Engineer: This site on a carrier domain-containing protein from Pseudomonas mixes exposed hydrocarbon with polar and charged groups. How does a binder cover such a surface when taking water away from a charge costs energy?

The target sequence is: MPTRADIDSVVNQSLAESIASQSSDLSVDDMSKVTIYGVDGLFDSLQLVTLMMRIEELIADKYDLSVSLTSDRAISRKVSPFQNPSTLVEFIMEEIPALEVS

The starting minibinder, 87 residues long, is: SEEDSGPGASDEIAVVENGDPMVARVYRRLVRLAARAVREGMSDEEFLRRAARIMEREGAPEEQARTLTELFMRRLAGLRRRKAAAQ

The predicted pose of the binder on its target:
Amino acid sequence: MPTRADIDSVVNQSLAESIASQSSDLSVDDMSKVTIYGVDGLFDSLQLVTLMMRIEELIADKYDLSVSLTSDRAISRKVSPFQNPSTLVEFIMEEIPALEVS
Amino acid sequence: SEEDSGPGASDEIAVVENGDPMVARVYRRLVRLAARAVREGMSDEEFLRRAARIMEREGAPEEQARTLTELFMRRLAGLRRRKAAAQ
């Protein structure tokens, strides 16, 4: 079972990859302060989908878990789990126990 | 009147969803199609044909449709690798 630190690493790796692939000259020194999606967010809708798919891929490859970041649980929240890296990590950590892995 | 008892947050904050509604609908349908493609051994050509139909029906702009297609071909390849390793 991945720890919170493991998931934090996956999220930050995925964010760094996504930012680098945009040919941006932005240097993000503090990933914990990044607004991912929404007002003043770094990502548009398609970039968010790309990020979600990469995170799901890394979790599946590393931990053999099928976490969905577009489930009804994520979509129905009043505050998006994609507001910042911390909220995303917390959402993923909540979803892992709900998978009922045995 | 503006004082009606809404959800409590401003409309901009309250409607922040998992992406553009069209993008979200297409993504969800393509996830299901990719899972089906792995389960049934669907060819890349048939997957592409069905994916294009989904995106056309949802009105995806051509550039976004091309990007989503590339993303899902990568996803499909990964799913097939994982299925082969598990079987």

Analyst: The structures here are computed, so every effect on binding is a prediction and not a measurement. Each candidate is compared with the working design, the best so far.

Engineer: Is D20R+A60M+R82K predicted to bind less well than the starting design?

Analyst: Yes, weaker binding is predicted. Beforehand, binder R82 in helix 4 touches target A60 and forms a salt bridge with target D61. In the binder's loops, D20 grazes target Y37 and S45, while the binder's own A60 has no stable partner. The candidate cannot be placed reliably on the target, so the cause stays unclear.

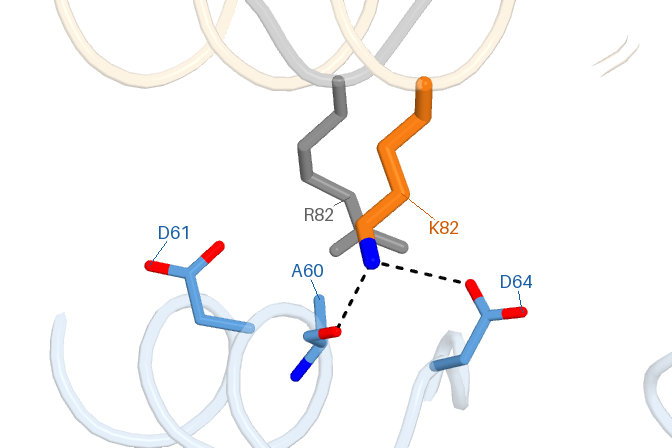
R82K near target A60, D61 and D64, with the old side chain gray, the new one orange and target residues blue. Throughout, dashed lines are the polar contacts of just the one model drawn; the text goes by what most predictions agree on, which may be fewer bonds.

Engineer: True or false: A9S+V23L would boost affinity.

Analyst: True, predicted affinity goes up. In binder helix 2, V23 touches only target S45, whereas leucine also reaches target L46 and V49. Binder loop position 9 has no lasting contact either way. The longer hydrophobic side chain is a plausible reason, though neither mutation is tested alone. Both enter the working design.

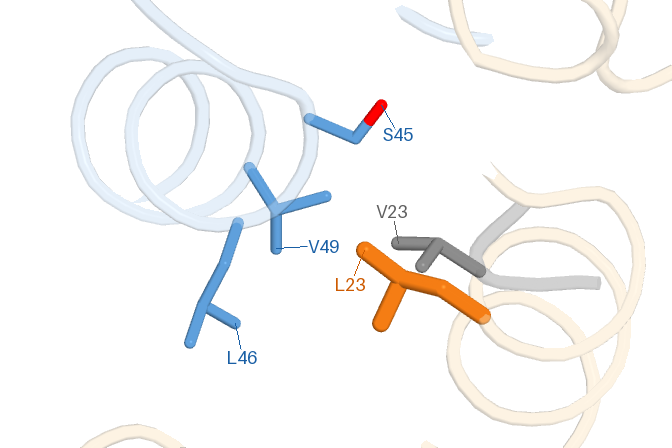
V23L beside target S45, L46 and V49.

Engineer: Does D11L do anything to binding at all?

Analyst: Yes, it strengthens predicted binding. D11 in binder helix 1 only brushes target D72, another acid. Leucine lies against target L48, V49, M52, T70 and F82, probably covering a greasy patch that suits a charge poorly. The binder shifts, losing some packing at its positions 15, 23 and 27, while its G8 gains a backbone hydrogen bond with target A74 and its S9 meets target S71 and D72. D11L is kept.

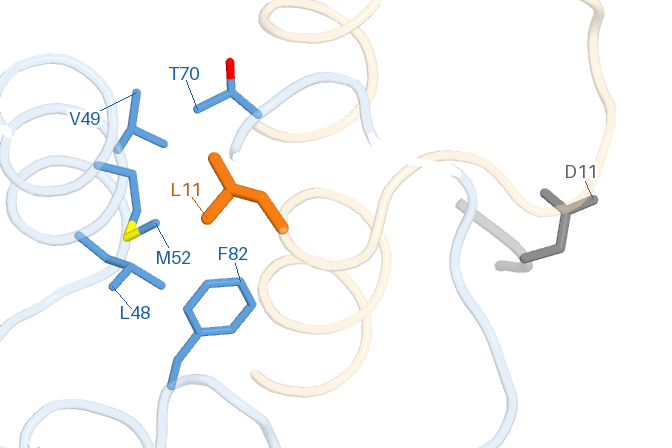
D11L among target L48, V49, M52, T70 and F82, with the old binder laid onto the new pose.

Engineer: Is it true that N18D+F72I would leave binding unaffected?

Analyst: No, predicted binding drops sharply. Binder N18 in helix 1 touches and hydrogen-bonds to target Y37, and aspartate does neither. In binder helix 4, F72 rests on target M53, which isoleucine hardly reaches. The binder also shifts and loses contacts with target D72 and A74. Either mutation could be responsible, and neither is kept.

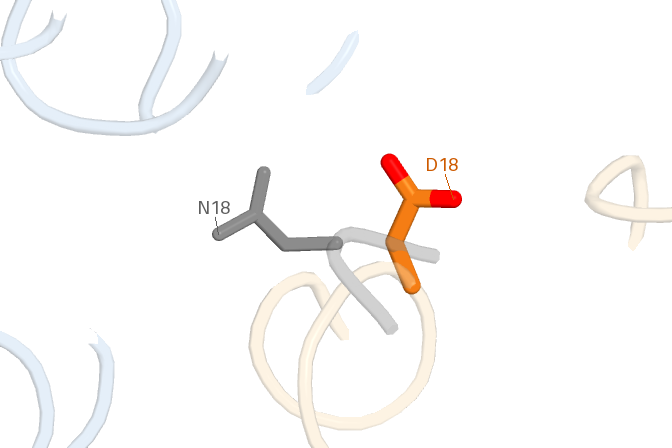
N18D with the old binder laid onto the new pose and no target residue close enough to draw.

Engineer: Could S10L+I13Q+A14M give a tighter hold?

Analyst: No, a looser hold is expected. All three sit in binder helix 1. S10 hydrogen-bonds to target D72 and touches target F82 and F91, while leucine, lacking a hydroxyl, meets target R77 and P81 instead. Glutamine loses I13's contact with target A74. Methionine keeps A14's partners, target Y37 and F82, and adds S80. Backbone bonds to target A74 and T70 also disappear, so the new packing may not repay the lost hydrogen bonds.

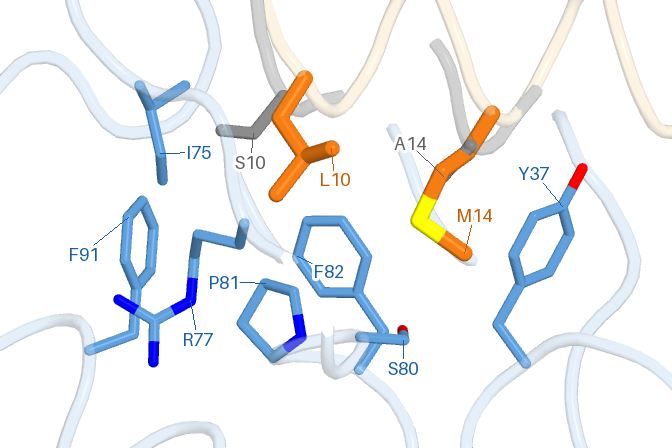
S10L and A14M near target Y37, R77, S80, P81, F82 and F91.

Engineer: Would R82N be expected to bind less well than the working design?

Analyst: No, comparable binding is expected. Asparagine gives up arginine's contact with target A60 and its salt bridge with target D61, and binder I13 slips off target A74. That bridge seems to be worth little, as is common where water competes for the charges. The working design keeps R82.

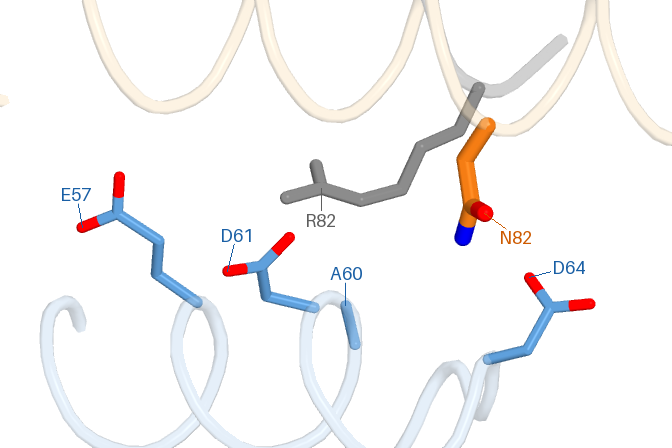
R82N near target E57, A60, D61 and D64.

Engineer: True or false: E3D+I13M would raise affinity.

Analyst: False; computed affinity stays level. Binder loop position 3 has no steady partner with either acid, and methionine touches target A74 just as isoleucine does. Both mutations preserve the local chemistry, and neither is carried forward.

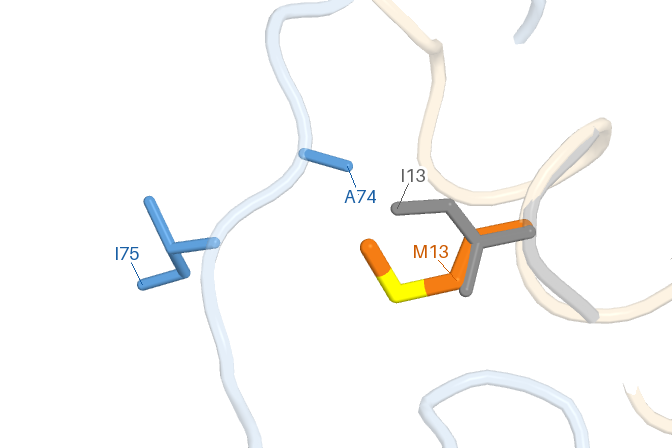
I13M beside target A74 and I75.

Engineer: Does G8P+V15L+G78R change binding at all?

Analyst: Yes, it strengthens modelled binding. In binder helix 1, leucine keeps V15's contact with target S45 and adds V49. In helix 4, arginine reaches target E57 where glycine has no partner. Proline retains the binder loop's backbone bond with target A74 and may stiffen that loop. Elsewhere, binder Y27 regains target M53, binder L23 trades target L46 for V49, and binder N18 loses its hydrogen bond to target Y37. The credit cannot be divided, and all three join the working design.

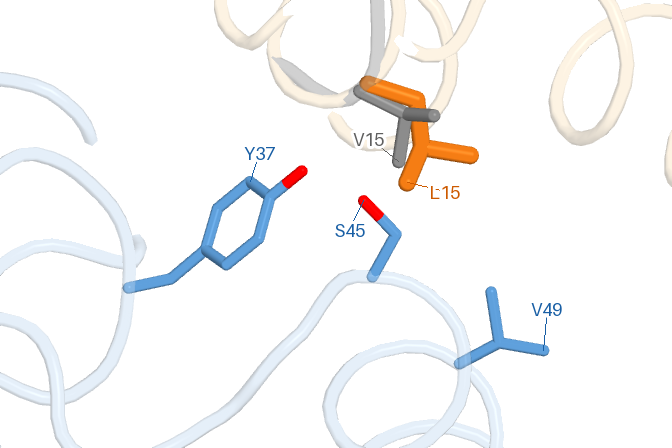
V15L beside target Y37, S45 and V49.

Engineer: Is it true that Y27R would leave binding unaffected?

Analyst: No, binding is predicted to drop. Y27 in binder helix 2 lies against target V49, M53 and T70 and hydrogen-bonds to that threonine. Arginine keeps only V49, although binder L23 recovers target L46. A flexible, charged side chain probably covers this largely nonpolar patch less well than a ring.

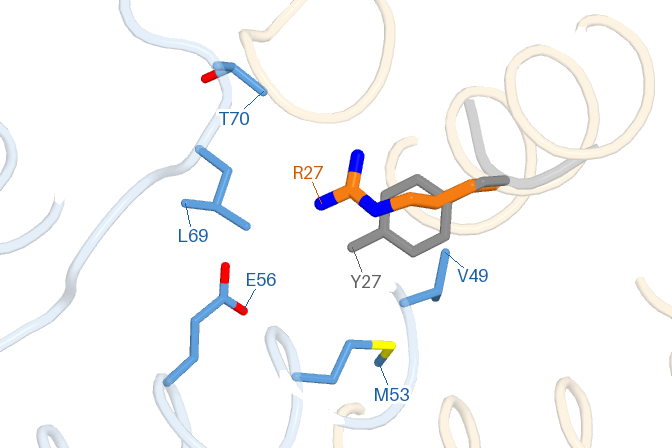
Y27R near target V49, M53, E56, L69 and T70.

Engineer: Could S9K+L15F+R74E tighten the binder's hold?

Analyst: No, the predicted hold is far looser. Binder R74 in helix 4 forms a salt bridge with target E57; glutamate loses it and may be repelled. Lysine exchanges S9's contact with target S71 for a glancing one with D72. Phenylalanine keeps L15's partners, target S45 and V49, and adds Y37. Binder N18 regains its bond to that tyrosine, while binder S10 loses target F91. The charge reversal is a reasonable suspect, but it is not isolated.

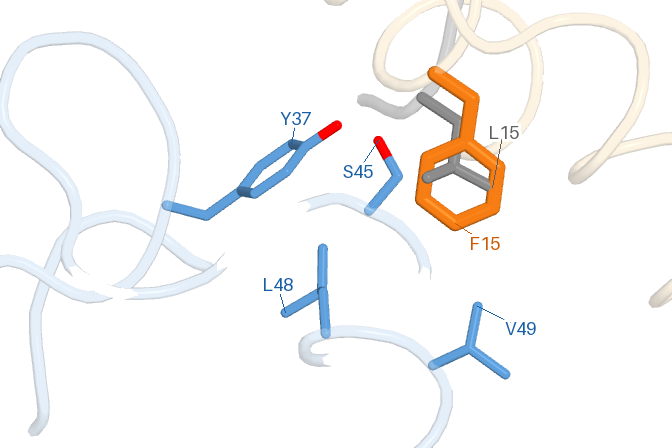
L15F among target Y37, S45, L48 and V49.

Engineer: Is I13R+A14L expected to bind less well?

Analyst: Yes, much weaker binding is expected. Arginine loses I13's contact with target A74. Leucine touches target Y37 and F82 as alanine does, but its neighbours rearrange. Binder S10 leaves target F82 and F91 and bonds to the backbone of target I75, while binder L15 trades target V49 for Y37. Extra bulk at binder position 14 may disturb how helix 1 sits.

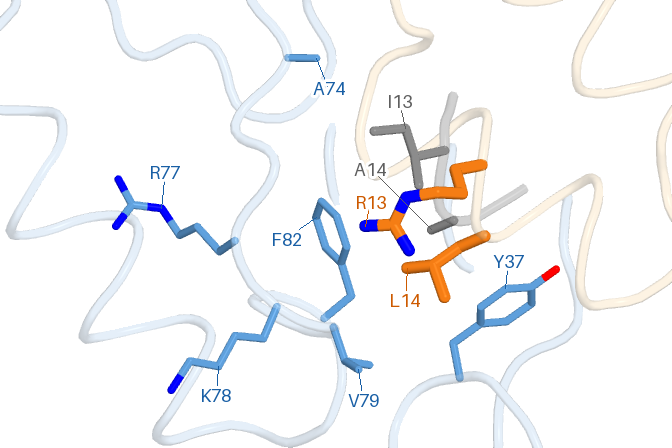
A14L and I13R near target Y37, A74, R77, K78, V79 and F82.

Engineer: True or false: A14D+R75H+R82L would boost affinity.

Analyst: False; predicted affinity goes down. Aspartate keeps A14's contacts and hydrogen-bonds to target S80, but puts a charge against the rings of target Y37 and F82. In binder helix 4, histidine retains R75's contact with target M53 and loses its salt bridge with E56. Binder R82 hydrogen-bonds to target S66 in this working design, whereas leucine simply touches it. The added charge and the lost bridge could both contribute.

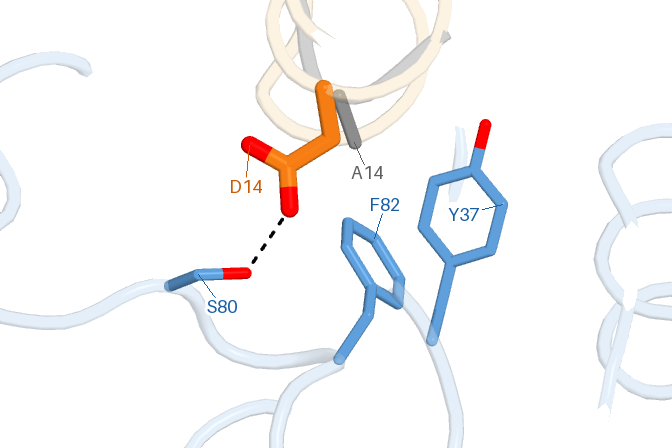
A14D beside target Y37, S80 and F82.

Engineer: Does A14L+V31N do anything to binding?

Analyst: Yes, it weakens predicted binding. V31 in binder helix 2 only skims target S71, and asparagine has no stable contact. Leucine again keeps target Y37 and F82, and again binder S10 loses target F82 and F91 while binder L15 swaps target V49 for Y37. Binder R78 gains target A60. The repeated rearrangement suggests crowding by A14L, though it never appears alone.

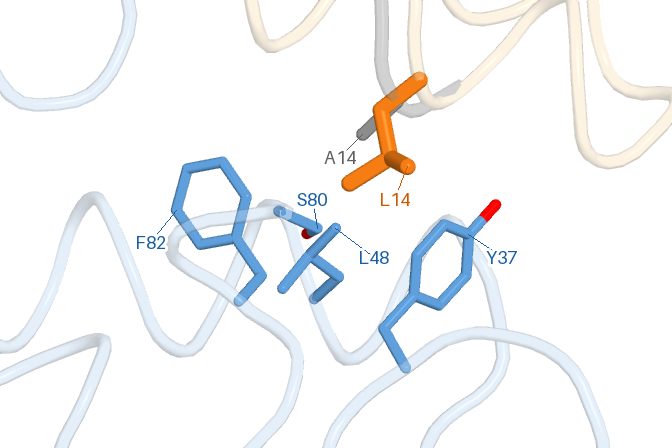
A14L among target Y37, L48, S80 and F82.

Engineer: Is it true that Y27F would leave binding unchanged?

Analyst: No, computed binding rises. Phenylalanine keeps the ring's contacts with target V49, M53 and T70 without the hydrogen bond to T70, and binder L23 loses target V49. These contacts alone do not explain a gain. Perhaps the hydroxyl costs more to remove from water than its bond returns. Y27F enters the working design.

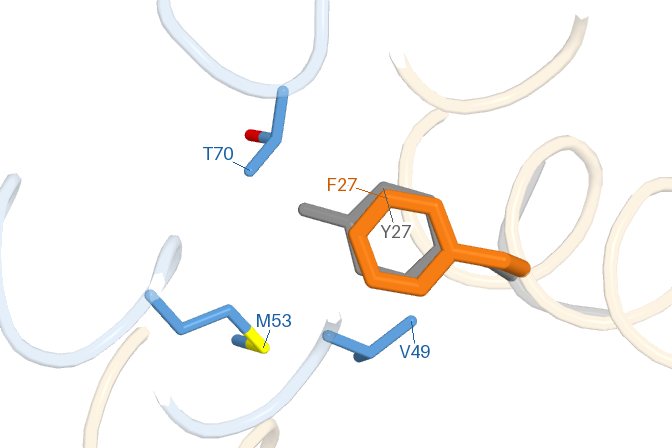
Y27F beside target V49, M53 and T70.

Engineer: Could F72M+R78L give a tighter hold?

Analyst: No, the modelled hold stays similar. Methionine takes over phenylalanine's contact with target M53, and leucine takes over arginine's with target E57. Binder R81 gains a salt bridge with target D61, and binder R82 a hydrogen bond to target S66. The preserved packing may explain the tolerance, and the working design stays as it is.

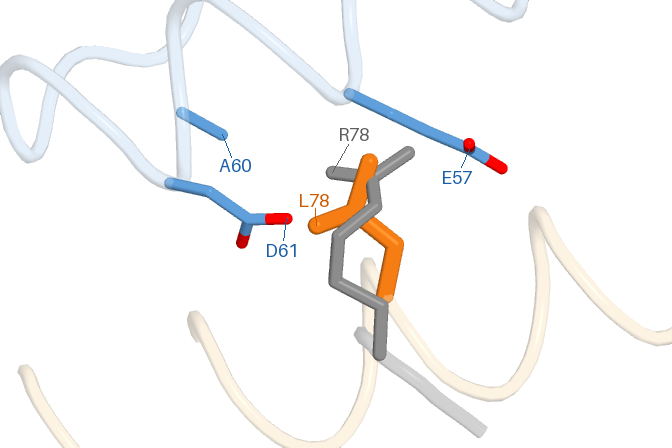
R78L near target E57, A60 and D61.

Engineer: Is weaker binding predicted for I13F?

Analyst: No, comparable binding is predicted. Isoleucine rests against target A74, while phenylalanine only grazes it, and binder L11 regains target M52. The larger ring appears to offer no net benefit, so I13 stays.

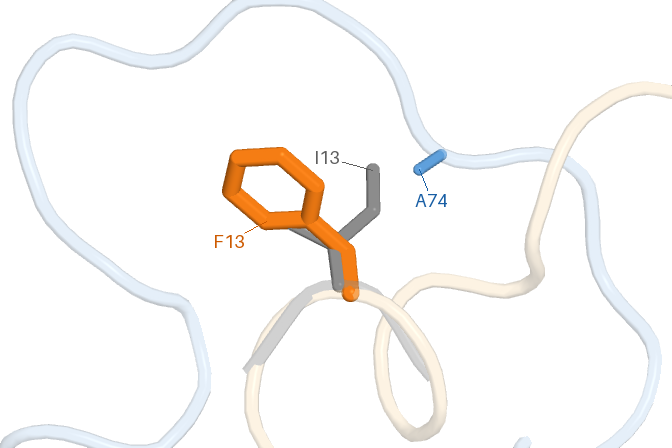
I13F beside target A74.

Engineer: Which design comes out best overall?

Analyst: The one carrying G8P+A9S+D11L+V15L+V23L+Y27F+G78R. It is predicted to bind far better than the start, and its interface is modelled with confidence.

Its sequence is: SEEDSGPPSSLEIALVENGDPMLARVFRRLVRLAARAVREGMSDEEFLRRAARIMEREGAPEEQARTLTELFMRRLARLRRRKAAAQ

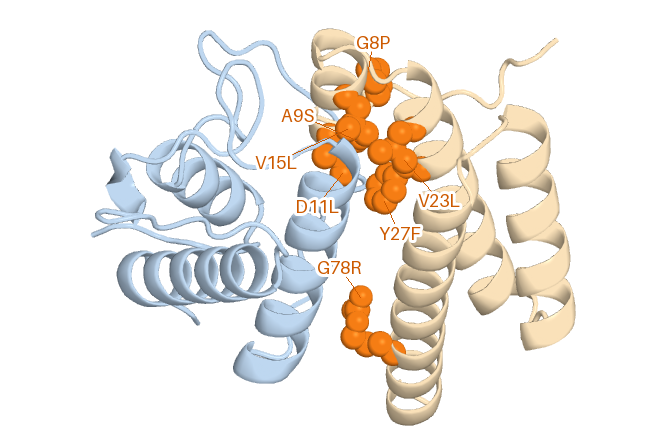
The whole final complex, with the target pale blue, the binder pale orange and side chains that differ from the start as orange spheres.

Engineer: What does this target want from a binder?

Analyst: The predictions favor a hydrophobic centre. The clearest evidence, from single mutations, supports binder L11 against target L48, T70 and F82, and binder F27 against target V49, M53 and T70. Leucines at binder positions 15 and 23, beside target S45, are favored in combination with other mutations. In helix 4, binder Q64, T67 and L68 cover target L46, and binder L71 and F72 cover target M53, though only position 72 is varied among these.

Around that centre, the favored design has binder P8 bonding through its backbone to target A74, a small hydrogen-bonding serine at binder position 10 for target D72, and neutral binder N18 beside target Y37. Binder R74 and R75 pair with target E57 and E56. Binder position 14 seems best kept small, while position 13 accepts several nonpolar side chains and the charges at 78 and 82 appear dispensable.

The predictions argue against aspartate at binder position 11 and arginine at 27. Less certainly, because the mutations come in groups, they also disfavor bulk at 10, polar side chains at 13, bulk or charge at 14, an acid at 18, and loss of the arginines at 74 and 75.